The starting design is an antibody Fv modelled against the helical face of a PhoU domain-containing protein from a Synergistaceae bacterium.

Target sequence: MNGVGDIERIGDHAQNLIELYDYKRENGVVFSPLARGEFEDMFRTVERAVCLSLESFAEEDPAKAHEVIDVLEEEIDSKEQSMRKSHIERLNHGECNPQSGVIFIDILSNMERIGDHAHNFAFIALDIAKLHA

Starting design: VH: EVQLQQSGAELARPGASVKLSCKASGYNFDLQQMQWVKQRPGQGLEWIGAINPVLDIRRYIQNFKGKATLTADKSSSTAYMQLSSLASEDSAVYYCARIDLSAKRYVMDYWGQGTSVTVSS VL: DIVMTQSPASLSMAIGEKVTIRCITSTDIANDINWYQQKPGEPPKLLISEARYLEPGVPSRFSSSGYGTDFVFTIENMLSEDVADYYCLQDFSEDKTFGGGTKLEIK

Computed backbone of the complex, before any changes:
């Protein structure tokens, strides 16, 4: 077990995010200030999870791994769940443009997947730290 | 209750084209991504590609680029696959399957009953 | 394309025995593997997602484990209704690929 798959998946999802934001820009899709704020907050949390997972591996630091596993993953899941639920309800009630809604969900899904892979990688870092202790 | 109803069996000559349909019901079509899978008689499953009907984005595995064309009609909640330049190796059962975009895990959870395509000389 | 090497190609088991099916991948796919059951004349049915989660209504005698490149699917206490073809599927990449399948029969 070496975590290469998790690193590749993070990169793939980051590339998907770039393409989705390019698509959004090219097609004039604009998120509300509320949605933009939610995504900015989500990006910050996901970025922190990725950075801490990598640092925990490089430094063999169990505390950083545990922060990703025990704190940040739960935060990411909670944010994703809340944002997804409210957005699906708006789509089902015809309260937002379907194109904007599907792009929103796809961006959210990619960010959550990055968080999942950071979480998996943090477990690998924790296992390695235990082996060398 | 999610249902995917596929069109009836097709008999075609070599070189012809056929257009298969997959009608979705019981769920919001805008929240589905449609997948297509081939199975030749007595053989395994082969993923062909997918369409996102709202974004009009399509993906094909290399072997089916130029062979399969995926489209969708949101007003009728129907996805289509056209197979062109039919040959004997295209004789198979073709399945549609959906991925629920509102779900936490993106998996092919509901499948159509399949459409048999037979290419005969 | 990610190659999925599924083994064995066929398997004959007595009722009550443990069934083990393996899927080896050409690259690390983390836990992005799903398991399908297909009975004659029927479409595939999803049993297990992400290497471990049973789909609703799937009996607990079915399980899966694995990570990276080596995955195992297990049926504890085989029943006659478990006679079917079984497939692994990777959805790690956008280009999904199936294993070659395992035909499960009663001995």
């Amino acid at each position: 077990m070496n975590g290469v798959g998790d690193i590749e998946r993070i990169g793939d999802h980051a590339q998907n995010l770039i393409e989705l934001y390019d698509y959004k820009r090219e097609n004039g899709v604009v998120f509300s200030p509320l949605a933009r704020g939610e995504f900015e907050d989500m990006f910050r949390t996901v970025e922190r999870a990725v950075c801490l997972s990598l640092e925990s591996f490089a430094e063999e630091d169990p505390a950083k791994a545990h922060e990703v596993i025990d704190v940040l993953e739960e935060e990411i899941d909670s944010k994703e769940q809340s944002m997804r639920k409210s957005h699906i309800e708006r789509l089902n009630h015809g309260e937002c443009n379907p194109q904007s809604g599907v792009i929103f969900i796809d961006i959210l899904s990619n960010m959550e997947r990055i968080g999942d892979h950071a979480h998996n990688f943090a477990f690998i870092a924790l296992d390695i730290a235990k082996l060398h202790a | 209750e999610v249902q995917l109803q596929q069109s009836g069996a097709e008999l075609a000559r070599p070189g012809a084209s056929v257009k298969l349909s997959c009608k979705a019901s019981g769920y919001n079509f805008d929240l589905q991504q449609m997948q297509w899978v081939k199975q030749r008689p007595g053989q395994g499953l082969e993923w062909i590609g997918a369409i996102n009907p709202v974004l009009d984005i399509r993906r094909y595995i290399q072997n089916f680029k130029g062979k399969a064309t995926l489209t969708a009609d949101k007003s009728s909640s129907t996805a289509y696959m056209q197979l062109s330049s039919l040959a004997s190796e295209d004789s198979a059962v073709y399945y549609c399957a959906r991925i629920d975009l509102s779900a936490k895990r993106y998996v092919m959870d509901y499948w159509g009953q399949g459409t048999s395509v037979t290419v005969s000389s | 394309d990610i190659v999925m090497t599924q083994s064995p190609a066929s398997l004959s088991m007595a009722i009550g025995e443990k069934v083990t099916i393996r899927c080896i991948t050409s690259t690390d796919i983390a836990n992005d593997i799903n398991w399908y059951q297909q009975k004659p004349g029927e479409p595939p049915k999803l049993l297990i997602s992400e290497a471990r989660y049973l789909e609703p209504g799937v009996p607990s005698r079915f399980s899966s484990s694995g990570y990276g490149t080596d995955f195992v699917f297990t049926i504890e206490n085989m029943l006659s209704e478990d006679v079917a073809d079984y497939y692994c599927l990777q959805d790690f990449s956008e280009d999904k690929t199936f294993g070659g399948g395992t035909k499960l029969e009663i001995k």

Binder residues carry HC (heavy chain) or LC (light chain), and unprefixed residues belong to the target. Numbering runs sequentially along each chain, without an antibody numbering scheme.

The heavy chain rests CDR-H2 against Y23 and the stretch from P98 to I103, while CDR-H3 reaches D77, R84, I88 and S109. The light chain covers the target's N-terminus, where framework residue LC Y67 meets M1, D6 and I124, and it brings acidic side chains to R9 and R113. All structures and outcomes here come from computational prediction, with nothing measured in an assay.

## Candidate 1

HC V54, in CDR-H2, nestles against P98, Q99 and V102. What does the mutation HC V54Y do?

Result: A large predicted loss. The model cannot place the complex reliably, so the new contacts are unknown. Tyrosine may be too bulky for a spot that fits valine.

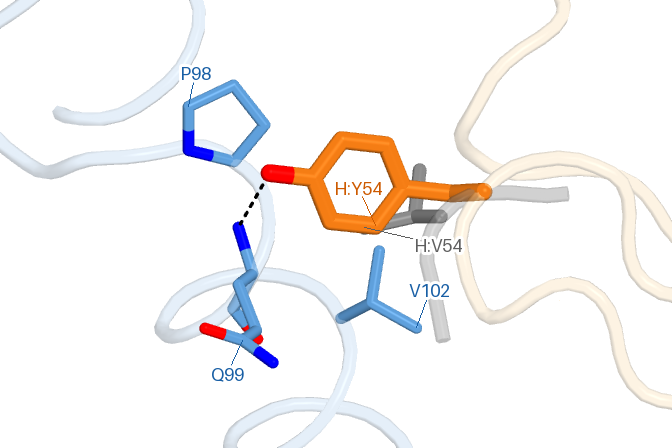
HC V54Y beside P98, Q99 and V102, with the old side chain gray, the new one orange and target residues blue. Here and below, any dashes link polar atoms that lie close in one sampled model; the text counts only contacts that most of the models share.

## Candidate 2

HC L55, also in CDR-H2, lies against Y23, Q99, V102 and I103, and its backbone hydrogen-bonds to Y23. How does HC L55I compare?

Result: Predicted affinity decreases, and the binding geometry is uncertain. Isoleucine is just as large but branches nearer the backbone, suggesting that shape matters here.

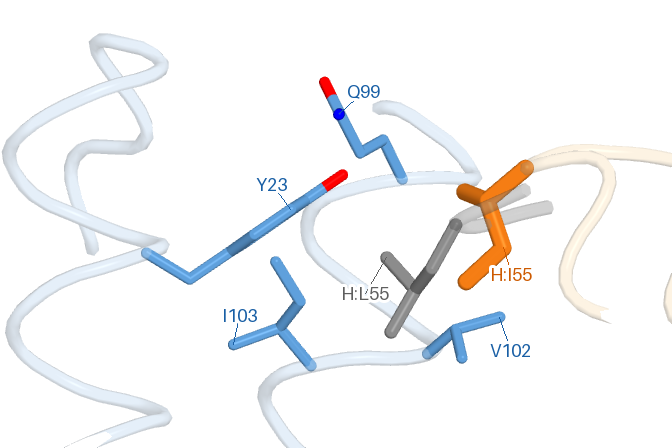
HC L55I with Y23, Q99, V102 and I103.

## Candidate 3

LC T27, in CDR-L1, only grazes E8. What follows from LC T27S?

Result: The prediction is essentially unchanged. Serine makes no lasting target contact, and the missing methyl group probably contributed little. The parent sequence is kept.

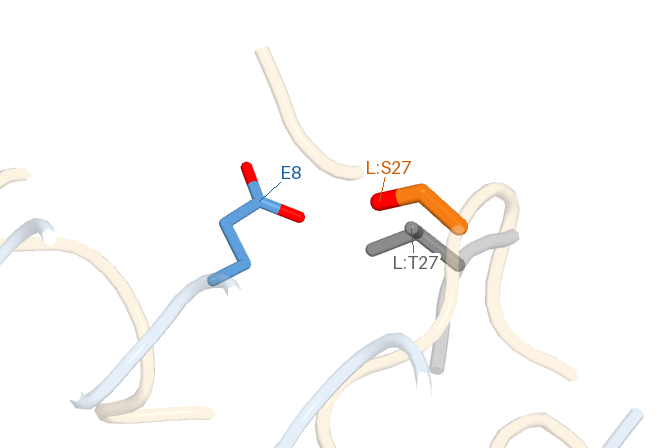
LC T27S near E8.

## Candidate 4

HC S102, in CDR-H3, touches I88. How does HC S102Y fare?

Result: Predicted affinity stays about level. Tyrosine hydrogen-bonds to H87 and lies against H87, I88, L91 and I105, with further packing appearing at P98 and V102. However, the hydrogen bond from HC N28 to N92 and the salt bridge from HC K104 to D77 disappear. These changes plausibly cancel, and serine stays.

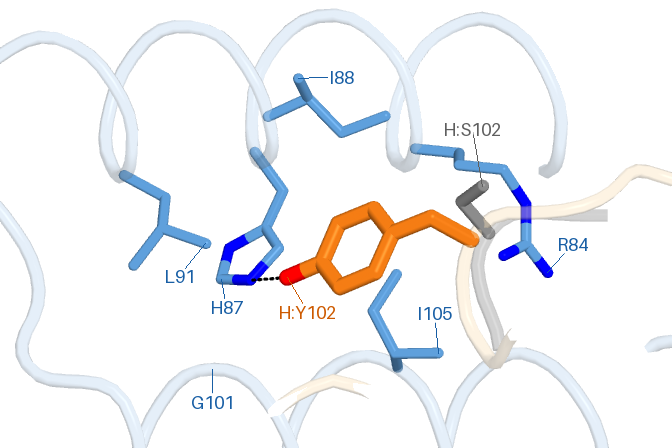
HC S102Y among R84, H87, I88, L91, G101 and I105.

## Candidate 5

LC D28, in CDR-L1, sits against G5 and hydrogen-bonds to its backbone. What happens with LC D28I?

Result: Predicted affinity decreases sharply, with no dependable arrangement to inspect. Isoleucine's side chain cannot accept a hydrogen bond, which may leave the G5 backbone without a partner.

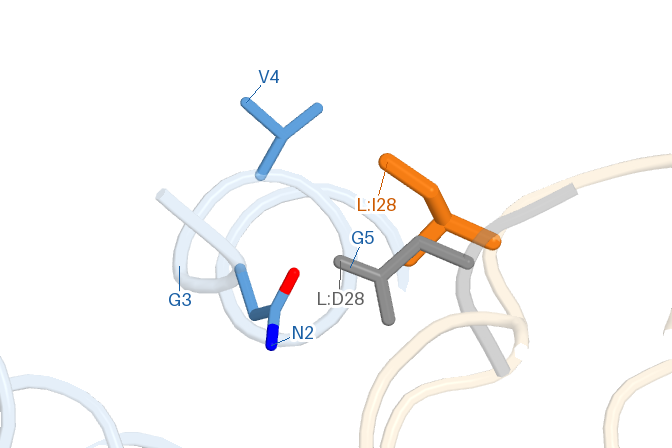
LC D28I beside N2, G3, V4 and G5.

## Candidate 6

HC N28, in CDR-H1, hydrogen-bonds to N92. What is the effect of HC N28Q?

Result: This is a predicted loss, and the placement is uncertain. Glutamine keeps the amide but carries it one carbon farther out, perhaps spoiling the local fit.

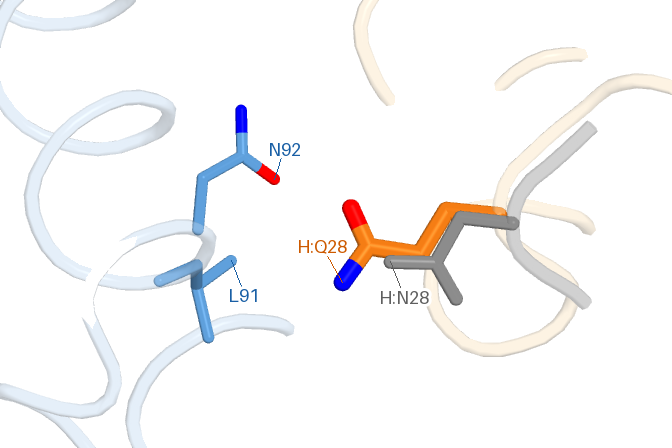
HC N28Q near L91 and N92.

## Candidate 7

HC L31, in CDR-H1, rests on L91. Does HC L31F change the prediction?

Result: Yes, there is a large predicted loss. No trustworthy structure emerges, but a rigid aromatic ring may crowd the space that leucine occupies.

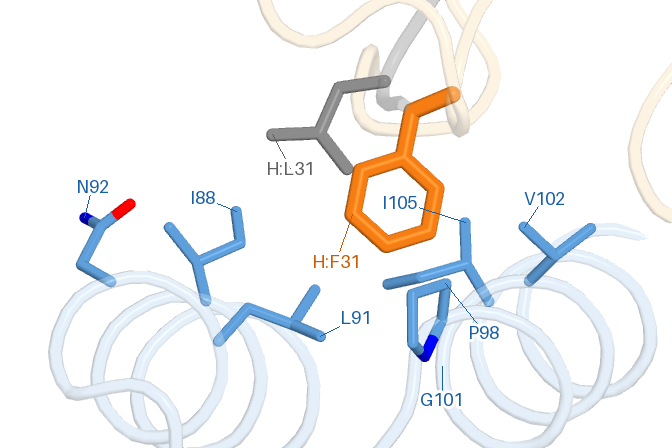
HC L31F among I88, L91, N92, P98, G101, V102 and I105.

## Candidate 8

HC A103, in CDR-H3, lightly brushes R84. What does HC A103G bring?

Result: Predicted affinity decreases, and the model is unsure how the chains meet. So faint a contact hardly explains the outcome, although glycine might make the loop too flexible.

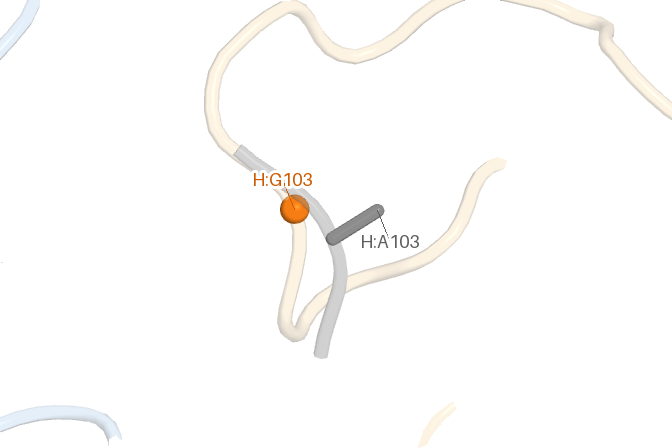
HC A103G, with no target residue close enough to be drawn.

## Candidate 9

LC F92, in CDR-L3, lies against G5 and R9 and hydrogen-bonds to R9 through its backbone. How does LC F92A perform?

Result: A predicted gain. Alanine gives up G5 but keeps both the packing and the hydrogen bond with R9. New backbone hydrogen bonds link LC D28 to R9 and HC A103 to R84, although LC E94 comes near the like-charged E19. Removing the ring may let the loops settle more comfortably. This candidate becomes the parent sequence.

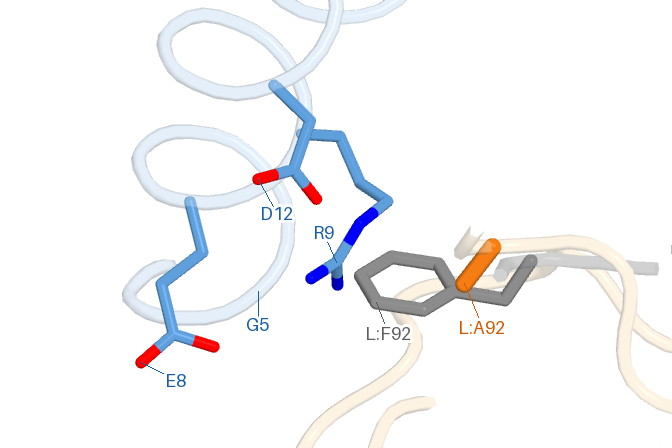
LC F92A with G5, E8, R9 and D12.

## Candidate 10

HC Y106, in CDR-H3, packs against S109 and hydrogen-bonds to it in the current parent. What does HC Y106R do?

Result: Predicted affinity increases. Arginine forms a salt bridge with the target's D106, which probably outweighs its proximity to the positive R84. The backbone hydrogen bond to R84 passes from HC A103 to HC S102. The mutation joins LC F92A in the parent sequence.

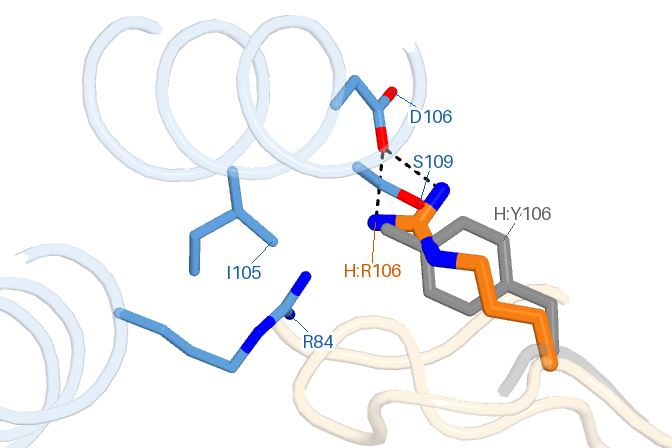
HC Y106R with the target's R84, I105, D106 and S109.

## Candidate 11

LC D32, in CDR-L1, now makes a salt bridge with R113. How does LC D32E compare?

Result: The mutation gives a predicted gain. Glutamate leaves R113, lies against R9 and H117, and hydrogen-bonds to H117. Its extra carbon seems to supply the reach for these contacts, while LC E50 remains available to pair with R113. The parent sequence takes on this mutation too.

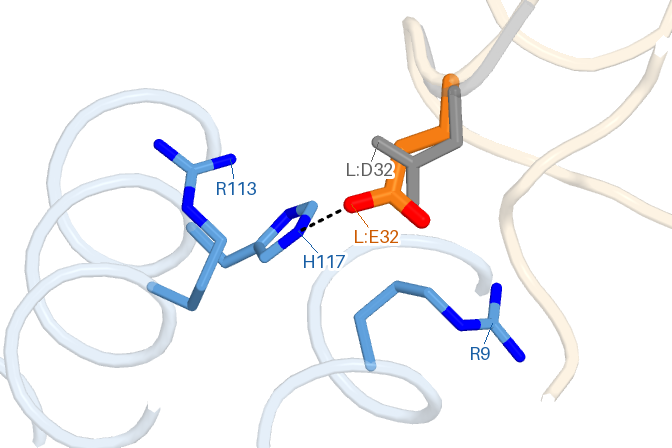
LC D32E with R9, R113 and H117.

## Candidate 12

LC A30, in CDR-L1, skims G5, D6 and H117. What follows from LC A30H?

Result: Predicted affinity decreases steeply. Histidine hydrogen-bonds to the G5 backbone and presses against G5, R9 and H117. Meanwhile, LC D28 loses its hydrogen bond to G5, and LC E32 loses its packing on R9 and H117. The ring appears to win its contacts by displacing its neighbors.

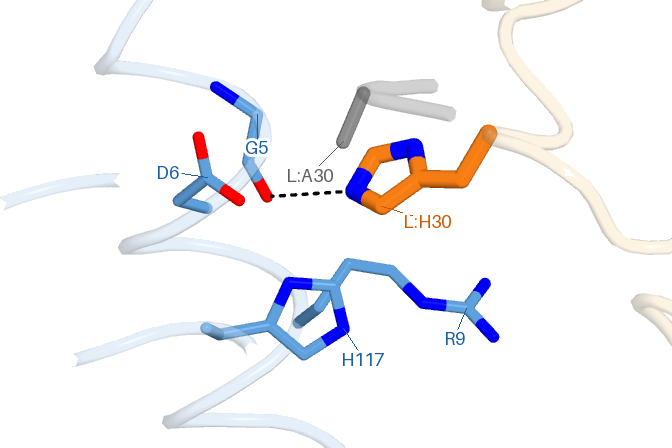
LC A30H among G5, D6, R9 and H117.

## Candidate 13

HC L55 still contacts Y23, Q99, V102 and I103, with its backbone bonded to Y23. What happens with HC L55Y?

Result: The outcome is a predicted loss. Tyrosine touches Y23, V102, I103 and D106, and hydrogen-bonds to D106 and the backbones of V102 and I103. HC N28 and HC L31 regain N92 and L91. However, the Y23 hydrogen bond and Q99 contact go, HC V54 leaves P98, and LC Y67 leaves M1. The different shape may shift the whole binder.

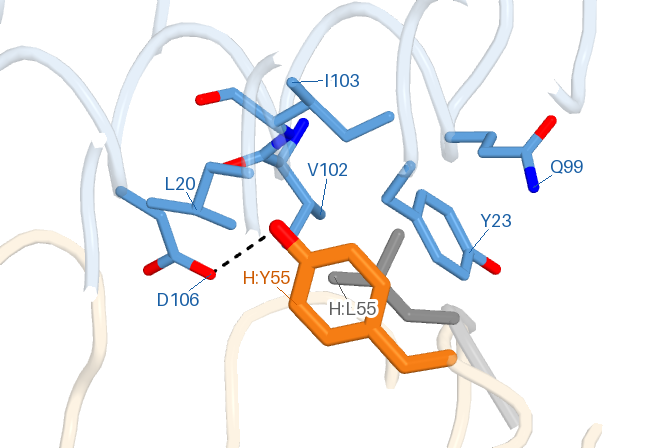
HC L55Y with L20, Y23, Q99, V102, I103 and D106.

## Candidate 14

LC D28 retains its packing and hydrogen bond with G5, and its backbone now bonds to R9. How does LC D28L fare?

Result: Predicted affinity decreases. Leucine lies against V4 and G5 and keeps the backbone bond to R9, but the hydrogen bond to G5 is gone. LC A92 loses its hydrogen bond to R9, and LC Y67 moves from M1 to N2. As with isoleucine, a nonpolar side chain seems a poor substitute for the hydrogen-bond acceptor.

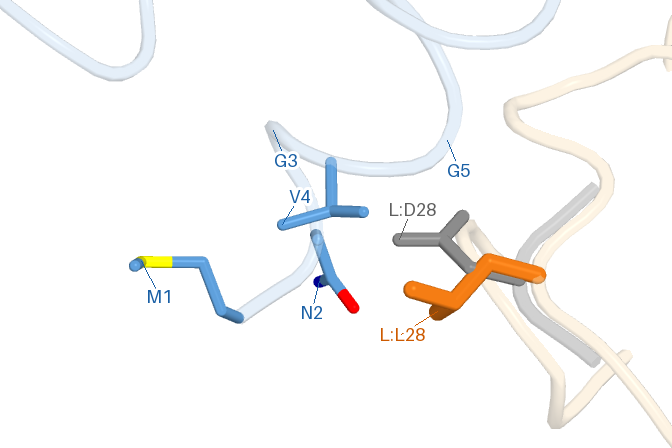
LC D28L beside M1, N2, G3, V4 and G5.

## Candidate 15

HC L55 remains against Y23, Q99, V102 and I103, hydrogen-bonded to Y23. What is the effect of HC L55W?

Result: The model returns a predicted loss. Tryptophan keeps those packing partners and adds N27, and HC L31 regains L91, but the backbone hydrogen bond to Y23 disappears. Together with isoleucine and tyrosine, this suggests that the site prefers leucine's particular shape.

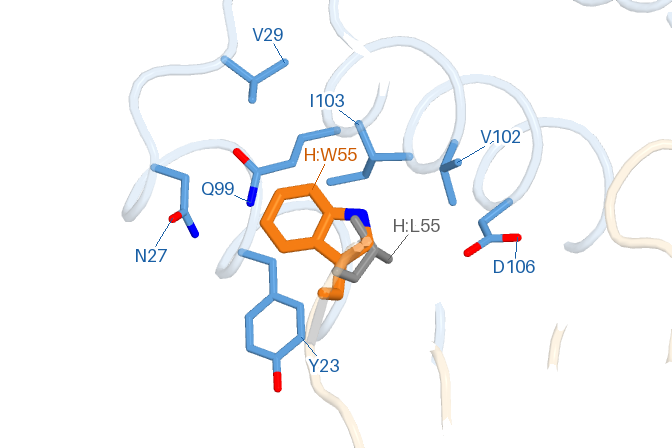
HC L55W with Y23, N27, V29, Q99, V102, I103 and D106.

## The final design

The best design is candidate 11, carrying LC F92A + HC Y106R + LC D32E. It shows a large predicted gain over the start, and its interface is modelled with confidence.

Final sequence: VH: EVQLQQSGAELARPGASVKLSCKASGYNFDLQQMQWVKQRPGQGLEWIGAINPVLDIRRYIQNFKGKATLTADKSSSTAYMQLSSLASEDSAVYYCARIDLSAKRRVMDYWGQGTSVTVSS VL: DIVMTQSPASLSMAIGEKVTIRCITSTDIANEINWYQQKPGEPPKLLISEARYLEPGVPSRFSSSGYGTDFVFTIENMLSEDVADYYCLQDASEDKTFGGGTKLEIK

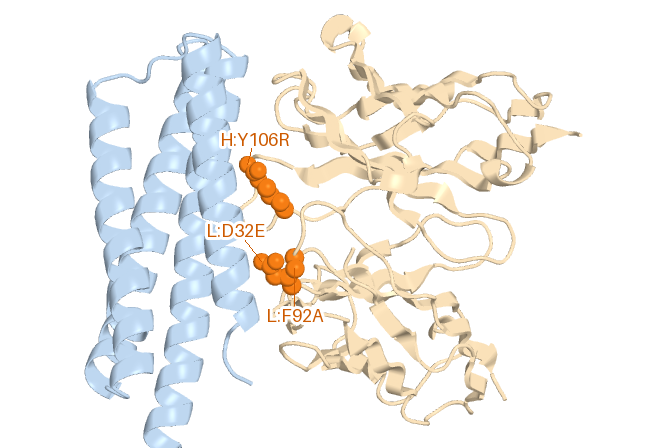
The whole final complex, with the target pale blue, the binder pale orange and side chains that differ from the start as orange spheres.

## What this target wants

On the heavy-chain side, the predictions favor aliphatic residues of moderate size: HC V54 against P98, Q99 and V102, and HC L55 against Y23, Q99, V102 and I103. In CDR-H3 they favor positive charge, with HC R106 pairing with the target's D106. HC K104 bridges to D77 and E112 in the final model, though it was never varied.

On the light-chain side, they favor an acceptor such as LC D28 for the G5 backbone, the longer acid LC E32 for R9 and H117, and small side chains at LC 30 and LC 92. LC E50 at R113 and LC Y67 at M1, D6 and I124 also support the modelled interface, both untested.

The predictions disfavor aromatic rings at HC 31, HC 54, HC 55 and LC 30, and nonpolar replacements at LC 28. Even the conservative changes HC L55I, HC N28Q and HC A103G carry a predicted cost, whereas LC T27S and HC S102Y are tolerated. Overall, they favor side chains that make their own contacts while leaving their neighbors' in place.